Interviewer: What makes this site a hard chemical problem for a small helical binder?

Designer: The target is a heme binding protein from Gammaproteobacteria, and the sequence may be one domain of it. The site mixes methionines and leucines with lysine, aspartate and glutamate. A binder has to cover the greasy parts without burying the charges unanswered. The structures are modelled, and whether a change strengthens, weakens or preserves binding is also judged by computation, not measured.

Interviewer: Here are the two chains, with the starting design as the first reference.
Target: MSQIDQEKLEELQESLSKLQNSRKTLLLSTVTSEGFPEISYAPYVRNESGQFFIFISELASHTQNIMNTAKASVMFINEESESRNLFARERLIYQCSSIEVDNESDLYHTQLDAMEAEFGNMISMLRTLKDFHLFCLEPERGSYVVGFGKAYDVDPVSGTLIHIDEEKLKQGKG
Starting design: SRILLRLADELEEAIKNEDYDKAVEVLIEIVAYVNENGYSDRQHYALLKLVHYTIEGGDRSYLDEFRREFAQ

Folding the sequences together gives this model.
């Protein structure tokens, strides 16, 4: 990879990271048991393995949707005012499987401690309620769109851009 | 409980005044008090609805339900 190509990749990686890390909530797409799409949002933390964790109420419809389908998509998108072209808004999308985290597990406590560090006493309070559930959203496919019509695949575990070049295309073709 | 009814009034006033930092503070205090003093299943559900609808909006009866369930 040339020095210029590497610098461009690093700039794109920084933009992707800024988009995600500047947002403390994710947009959440779920589907009802009848197949109807729903959009919502949730505060989240993301661990070093790339998993997203959301702590959501049994009373919310997205909680039932995730329990029933074990699937969700998440999106981070820039503000309309930050977009030079509204047909090409910067965005990061993951398609995820979902598992409810056992409230007696080490993972449960570790991730809720992280959420408490990020969000404070609201999480401390919600942890005392019986009807809040922690979900692990495991990304399986990732996509990052930046600028005008430039789309990149994202490694769902590392969160890094997959640089497509002639050698990668030859590997994929066999 | 007189304490919980006073706190419910404070929560309602904070929401009316759009003082959301105060509303969160009062809500945390309500939850702490209820957790310390024990509760029935009906009281727990009323508390959960209070937390949920304070944040999300929608159901306007949650405060009155909370008051009824904790007036004893």
């Amino acid at each position: 990879m040339s020095q210029i190509d590497q610098e461009k990749l690093e700039e794109l990686q920084e933009s992707l990271s800024k988009l995600q890390n500047s947002r403390k909530t994710l947009l959440l797409s779920t589907v009802t048991s009848e197949g109807f799409p729903e959009i919502s949002y949730a505060p989240y933390v993301r661990n070093e393995s790339g998993q997203f964790f959301i702590f959501i109420s049994e009373l919310a419809s997205h909680t039932q949707n995730i329990m029933n389908t074990a699937k969700a998509s998440v999106m981070f998108i820039n503000e309309e005012s930050e977009s030079r072209n509204l047909f090409a808004r910067e965005r990061l999308i993951y398609q995820c499987s979902s598992i409810e985290v056992d409230n007696e597990s080490d993972l449960y406590h570790t991730q809720l401690d992280a959420m408490e560090a990020e969000f404070g006493n609201m999480i401390s309070m919600l942890r005392t309620l019986k009807d809040f559930h922690l979900f692990c959203l495991e990304p399986e496919r990732g996509s990052y769109v930046v600028g005008f019509g430039k789309a990149y695949d994202v490694d769902p575990v590392s969160g890094t851009l997959i640089h497509i070049d002639e050698e990668k295309l030859k590997q994929g073709k066999g | 409980s007189r304490i919980l009814l006073r706190l419910a009034d404070e929560l309602e006033e904070a929401i009316k005044n759009e003082d959301y930092d105060k509303a969160v503070e009062v809500l945390i205090e309500i939850v702490a008090y209820v957790n310390e003093n024990g509760y029935s299943d009906r009281q727990h559900y009323a508390l959960l609805k209070l937390v949920h609808y304070t944040i999300e909006g929608g159901d306007r009866s949650y405060l009155d339900e909370f008051r009824r369930e904790f007036a004893q």

Interviewer: Begin with helix 3 of the binder, where Val51 rests against the target's Met125 and Leu129. Does V51T improve or worsen binding?

Designer: It is predicted to worsen it, so the reference stands. The model doesn't settle on a placement for Thr51, so no new contacts can be read. A likely reason is that threonine's hydroxyl suits this greasy pair less well than valine does.

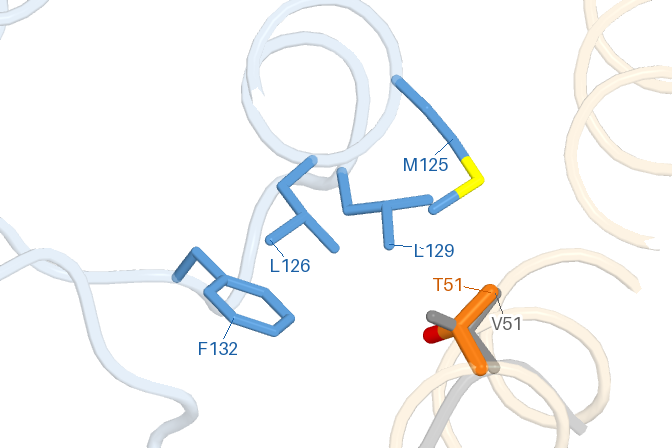
V51T near target Met125, Leu126, Leu129 and Phe132, with the old side chain gray, the new one orange and the target's residues blue. These views use one predicted model apiece and draw its polar contacts as dashes; only those that persist from model to model count as bonds in the text.

Interviewer: The next trial combines N35L, Y39F, Y45V and I55A. Asn35 on helix 2 hydrogen-bonds to target Thr128, and Tyr39 in a loop only grazes Lys130. On helix 3, Tyr45 touches Leu59 and Ile55 touches Met122. How do you categorise the set?

Designer: Affinity-reducing, by prediction, and the reference stays. None of the four new side chains has a reliable modelled position. Leucine can't replace asparagine's side-chain hydrogen bond, which may be part of the loss, but the trial can't separate the four.

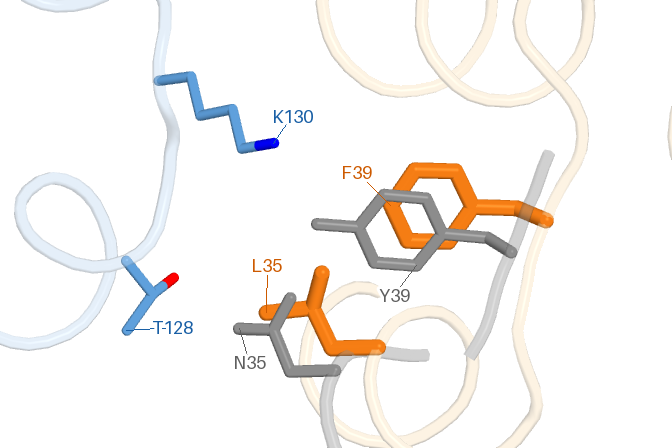
N35L and Y39F beside target Thr128 and Lys130.

Interviewer: Now L27W with N35S, both on helix 2. Leu27 lies against target Met125, and Asn35 holds its hydrogen bond to Thr128. Keep the variant or drop it?

Designer: Drop it; binding is expected to suffer. The contacts of Trp27 and Ser35 are left unresolved. Tryptophan is much bulkier than leucine and serine is shorter than asparagine, so either could be at fault.

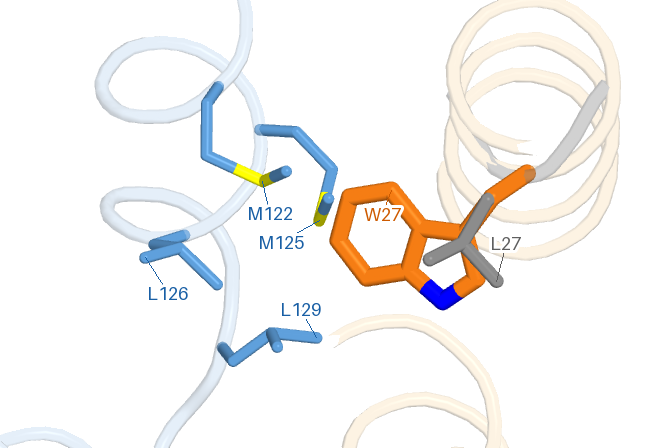
L27W, laid onto the earlier design's pose, near target Met122, Met125, Leu126 and Leu129.

Interviewer: Leu48 on helix 3 sits against the target's Leu129 and Asp131. Should I expect L48Q to boost binding?

Designer: Yes, a large boost is predicted, and Gln48 is carried into the new reference. It stays against Asp131, while the contact with Leu129 drops out. The probable reason is that a polar, uncharged side chain suits an aspartate better than a greasy one does.

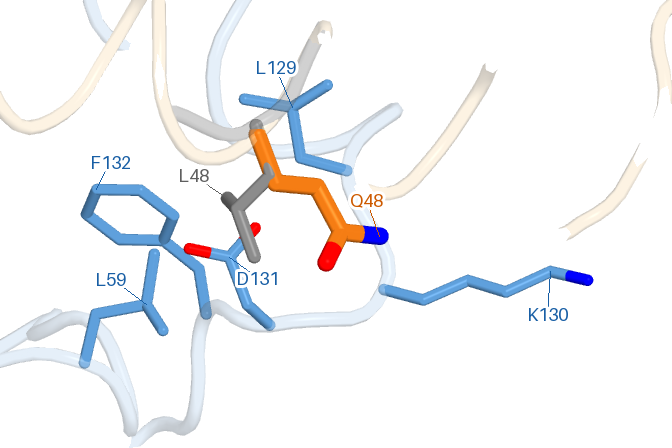
L48Q near target Leu59, Leu129, Lys130, Asp131 and Phe132.

Interviewer: With Gln48 in place, take I28T and K49F together. Ile28 on helix 2 touches target Asn121 and Met125, while Lys49 on helix 3 just brushes Leu59. Is the pair favourable?

Designer: Unfavourable, according to the prediction, so neither change is kept. Thr28 keeps Met125 but loses Asn121, while Phe49 gains a firmer contact with Leu59. That gain evidently doesn't pay for the whole. Threonine's smaller greasy surface may be the cost, though the two changes aren't tested apart.

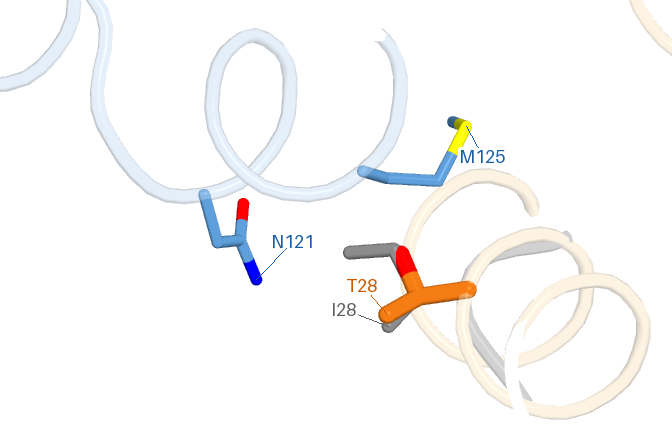
I28T near target Asn121 and Met125.

Interviewer: Next, K22R and H52F. Lys22 on helix 2 has no steady target contact; His52 on helix 3 touches target Leu59 and Ala60. Is the pair tolerated without loss of affinity?

Designer: Yes, and predicted affinity even improves, so both changes join the reference. Arg22 still has no steady contact. Phe52 keeps Leu59 and Ala60 and adds Ser57. A less polar aromatic ring probably suits that leucine and alanine better, but K22R came along and its share is unknown.

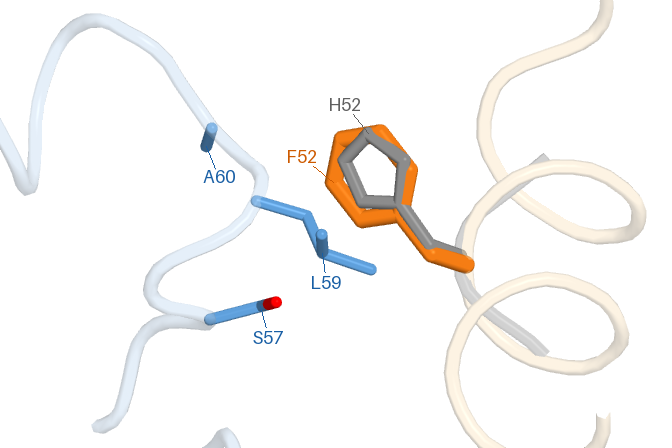
H52F against target Ser57, Leu59 and Ala60.

Interviewer: Four changes now: V24A, L27F, Y45D and I55F. Val24 on helix 2 and Ile55 on helix 3 both touch target Met122. Leu27 now makes only slight contact with Met125, and Tyr45 lies on Leu59. Does the set improve or worsen binding?

Designer: It is predicted to worsen it badly, and the reference is unchanged. No contact in the variant can be trusted. Aspartate puts a charge where an aromatic ring met a leucine, a plausible contributor, but the blame can't be divided.

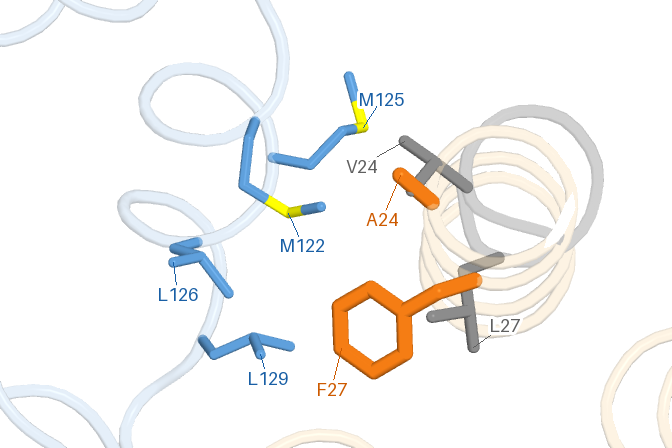
L27F and V24A near target Met122, Met125, Leu126 and Leu129.

Interviewer: Phe52 covers target Ser57, Leu59 and Ala60. How do you categorise F52S on its own?

Designer: Strongly affinity-reducing, by prediction, so Phe52 stays. Ser52 forms a hydrogen bond to Ser57, but the contacts with Leu59 and Ala60 disappear. One small polar contact apparently can't replace the greasy surface of the ring.

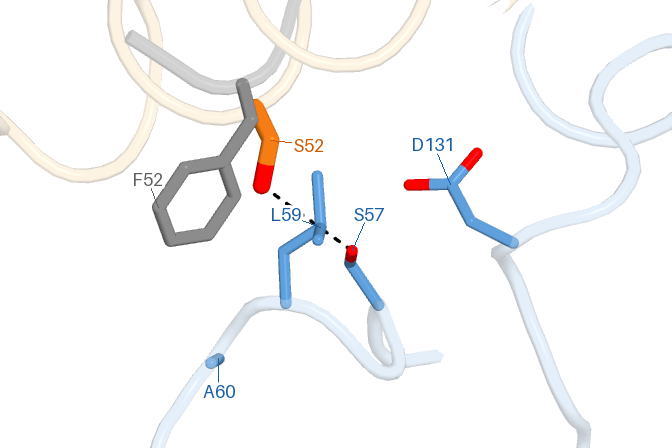
F52S near target Ser57, Leu59, Ala60 and Asp131.

Interviewer: V24S changes a helix 2 residue that touches target Met122. Keep it or drop it?

Designer: Either way; predicted binding doesn't shift, and the reference keeps valine. Ser24 still touches Met122. The binder's Ile28 also reaches Met122, and its Val51 reaches Met125, which may make up for the lost greasy surface.

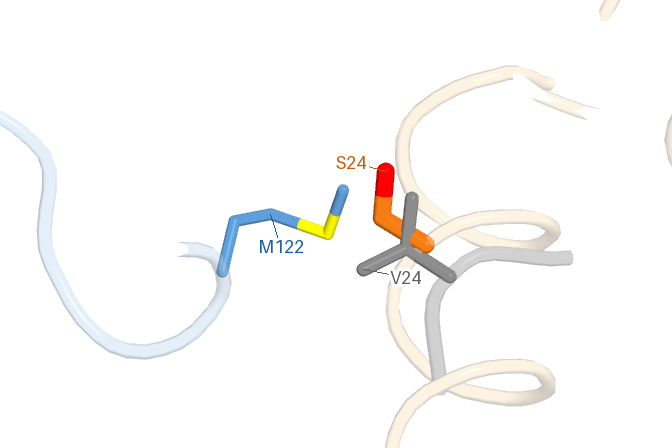
V24S beside target Met122.

Interviewer: Now V24S returns with L27I, L47F and F52H. Val24 touches target Met122, Leu27 lightly meets Met125, Leu47 on helix 3 lightly meets Leu129, and Phe52 covers Ser57, Leu59 and Ala60. Should I expect a boost?

Designer: No, expect a steep decline; the reference stands. The variant's contacts are too uncertain to read. V24S alone looks neutral, so suspicion falls on the other three or on their combination. Histidine's greater polarity at position 52 is one candidate.

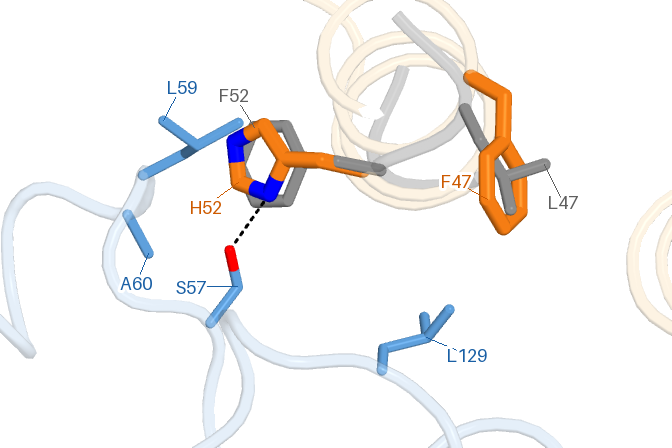
F52H and L47F near target Ser57, Leu59, Ala60 and Leu129.

Interviewer: Leu47 alone, then, which only skims target Leu129. Is L47W favourable?

Designer: No, it is predicted to be very unfavourable, and leucine remains. Yet Trp47 presses firmly on Leu129, Gln48 hydrogen-bonds to the target's Glu58, and Val51 reaches Phe132. The binder's Val31 loses Leu129. The contacts don't really explain so large a drop; tryptophan's bulk may disturb the fit around it.

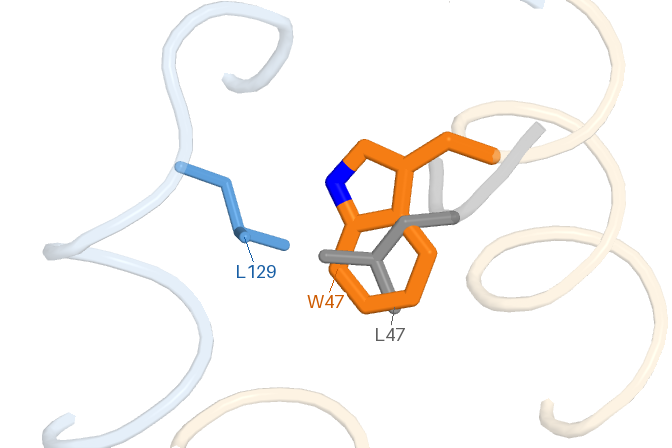
L47W against target Leu129.

Interviewer: Tyr45 on helix 3 rests on target Leu59. Is Y45R tolerated without loss of affinity?

Designer: Yes, tolerated, with predicted affinity about unchanged; the reference still keeps tyrosine. Arg45 has no steady target contact, so the tyrosine's touch on Leu59 seems to contribute little.

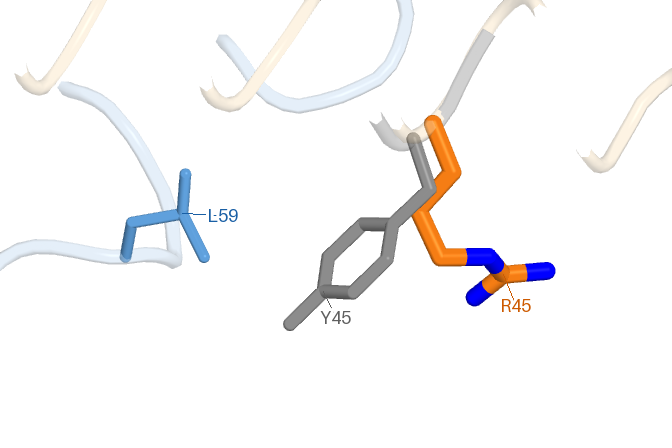
Y45R near target Leu59.

Interviewer: L47E and K49F come together. Leu47 and Lys49 make only light contact, with target Leu129 and Leu59 respectively. Do they improve or worsen binding?

Designer: They are predicted to worsen it greatly, so both are left out. The model gives no dependable placement for either. Glutamate sets a charge beside a leucine, which probably hurts, but K49F isn't isolated here either.

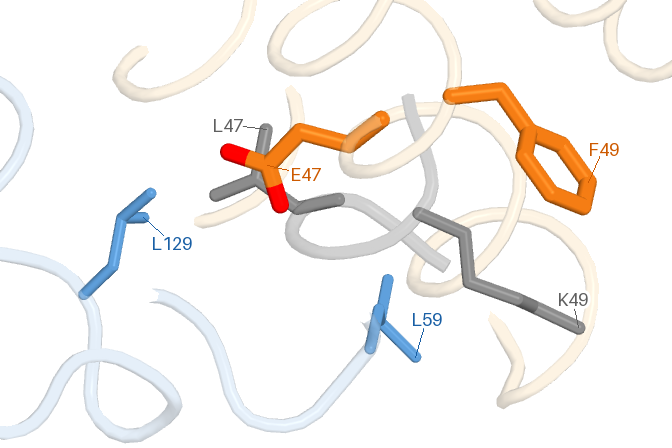
L47E and K49F near target Leu59 and Leu129.

Interviewer: Another four: L27D, Y45F, Q48A and F52L. Leu27 lightly touches target Met125, Tyr45 touches Leu59, Gln48 touches Asp131, and Phe52 covers Ser57, Leu59 and Ala60. Which category?

Designer: Affinity-reducing, and by a wide predicted margin; the reference holds. Nothing firm can be said about the new contacts. A charged aspartate facing methionine is a likely problem, but the other three changes may matter too.

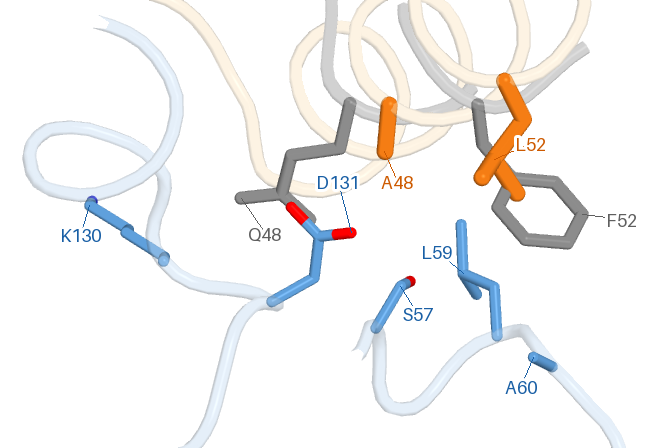
F52L and Q48A near target Ser57, Leu59, Ala60, Lys130 and Asp131.

Interviewer: Q48E with F52G: Gln48 sits by target Asp131, and Phe52 covers Ser57, Leu59 and Ala60. Keep or drop?

Designer: Drop it; binding is predicted to suffer. Glu48 stays by Asp131, now with like charges close together. Gly52 has only faint contact with Ser57 and Leu59. The binder's Lys49 and Tyr53 pick up Leu59, while Val31 loses Leu129. Repulsion and the missing ring both look costly, in unknown proportion.

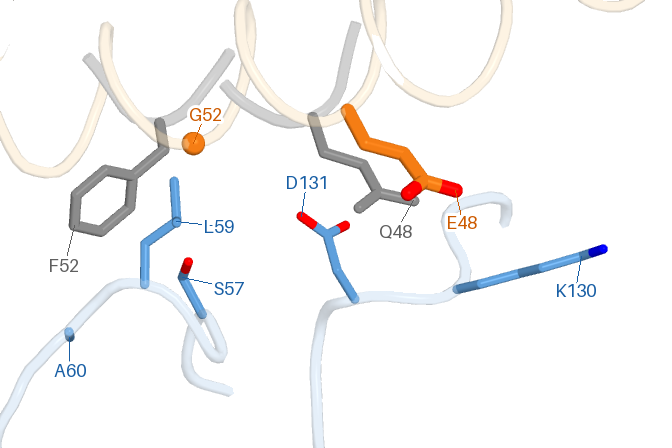
Q48E and F52G near target Ser57, Leu59, Ala60, Lys130 and Asp131.

Interviewer: Phe52 once more, over target Ser57, Leu59 and Ala60. Should I expect F52Y to boost binding?

Designer: No, expect no real change, on the prediction; phenylalanine stays. Tyr52 keeps all three contacts. The aromatic ring seems to be what counts, with the added hydroxyl neither helping nor hurting.

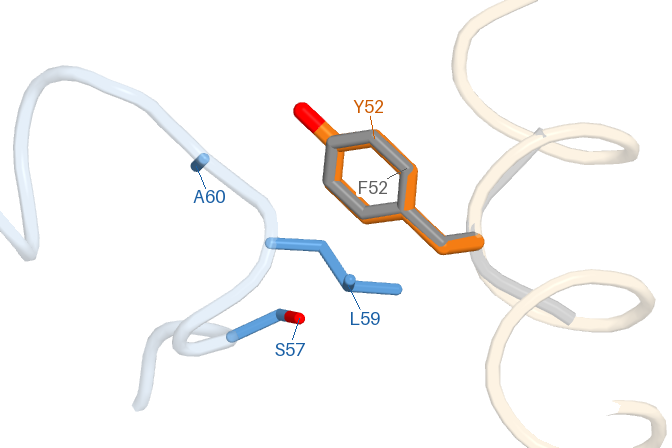
F52Y against target Ser57, Leu59 and Ala60.

Interviewer: V31A and Q48E next. Val31 on helix 2 touches target Met125 and Leu129, and Gln48 touches Asp131. Is this pair favourable?

Designer: Unfavourable, the prediction says, so the reference is unchanged. Ala31 keeps Met125 but loses Leu129, and the binder's Val51 gains Met125. Glu48 again faces Asp131 with like charge. That repulsion and alanine's smaller surface are both plausible causes.

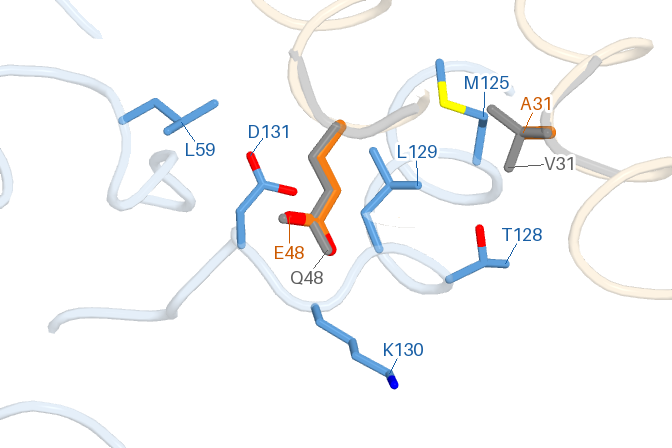
Q48E and V31A near target Leu59, Met125, Thr128, Leu129, Lys130 and Asp131.

Interviewer: Now K16E, E18R, E36G and Y45R. Lys16 on helix 1, Glu18 in a loop and Glu36 on helix 2 have no steady target contact; Tyr45 touches Leu59. Is the set tolerated?

Designer: Yes, and predicted affinity improves, so all four enter the reference. Arg45 now forms a salt bridge with the target's Glu58, a sensible pairing of opposite charges. But Y45R alone looked neutral, and the other three still have no steady contact, so the source of the gain stays open.

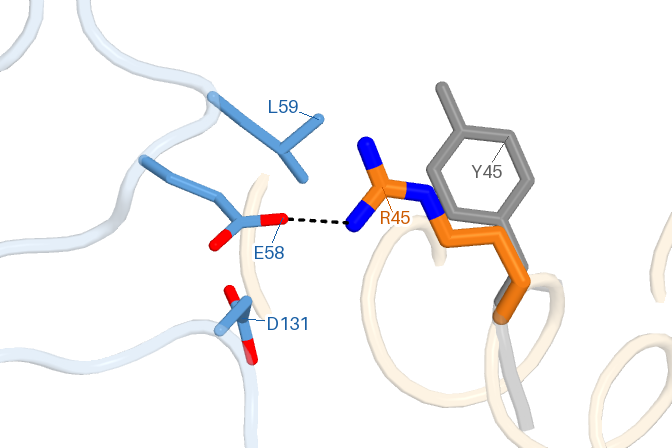
Y45R near target Glu58, Leu59 and Asp131.

Interviewer: Which design ends up best?

Designer: This last reference, with K16E, E18R, K22R, E36G, Y45R, L48Q and H52F. It is predicted to bind far better than the start.
Final design: SRILLRLADELEEAIENRDYDRAVEVLIEIVAYVNGNGYSDRQHRALQKLVFYTIEGGDRSYLDEFRREFAQ

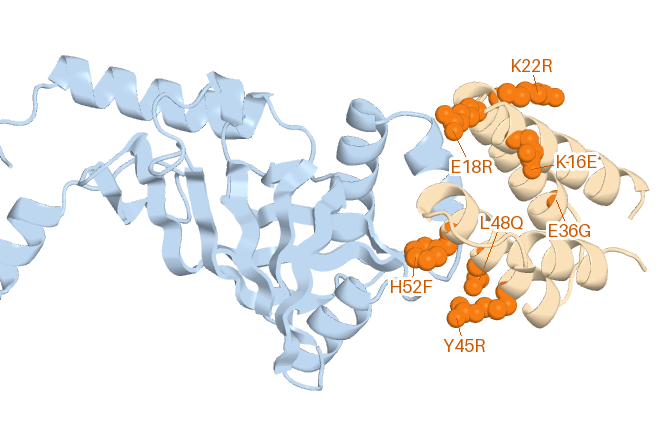
The whole final complex, with the target pale blue, the binder pale orange and the side chains that differ from the start as orange spheres.

Interviewer: So what does this target want from a binder?

Designer: The predictions favor an aromatic ring at position 52, over target Ser57, Leu59 and Ala60. Phenylalanine and tyrosine look equivalent, and serine costs a lot. Position 48, beside Asp131, favors glutamine over leucine; glutamate appears only in losing pairs, so avoid a negative charge there.

The greasy core wants modest, well-fitted side chains. Val51 is preferred to threonine, and Leu47 to tryptophan. Leu27, Ile28, Val31 and Ile55 are best left alone, though their replacements failed only in company. Position 24, over Met122, accepts valine or serine.

Asn35, which hydrogen-bonds to Thr128, is worth keeping, though its replacements were never tested alone. Position 45 tolerates tyrosine or arginine, and arginine can pair with Glu58. Above all, a new contact isn't proof of a gain: the tryptophan at 47 adds several and still scores as a large predicted loss.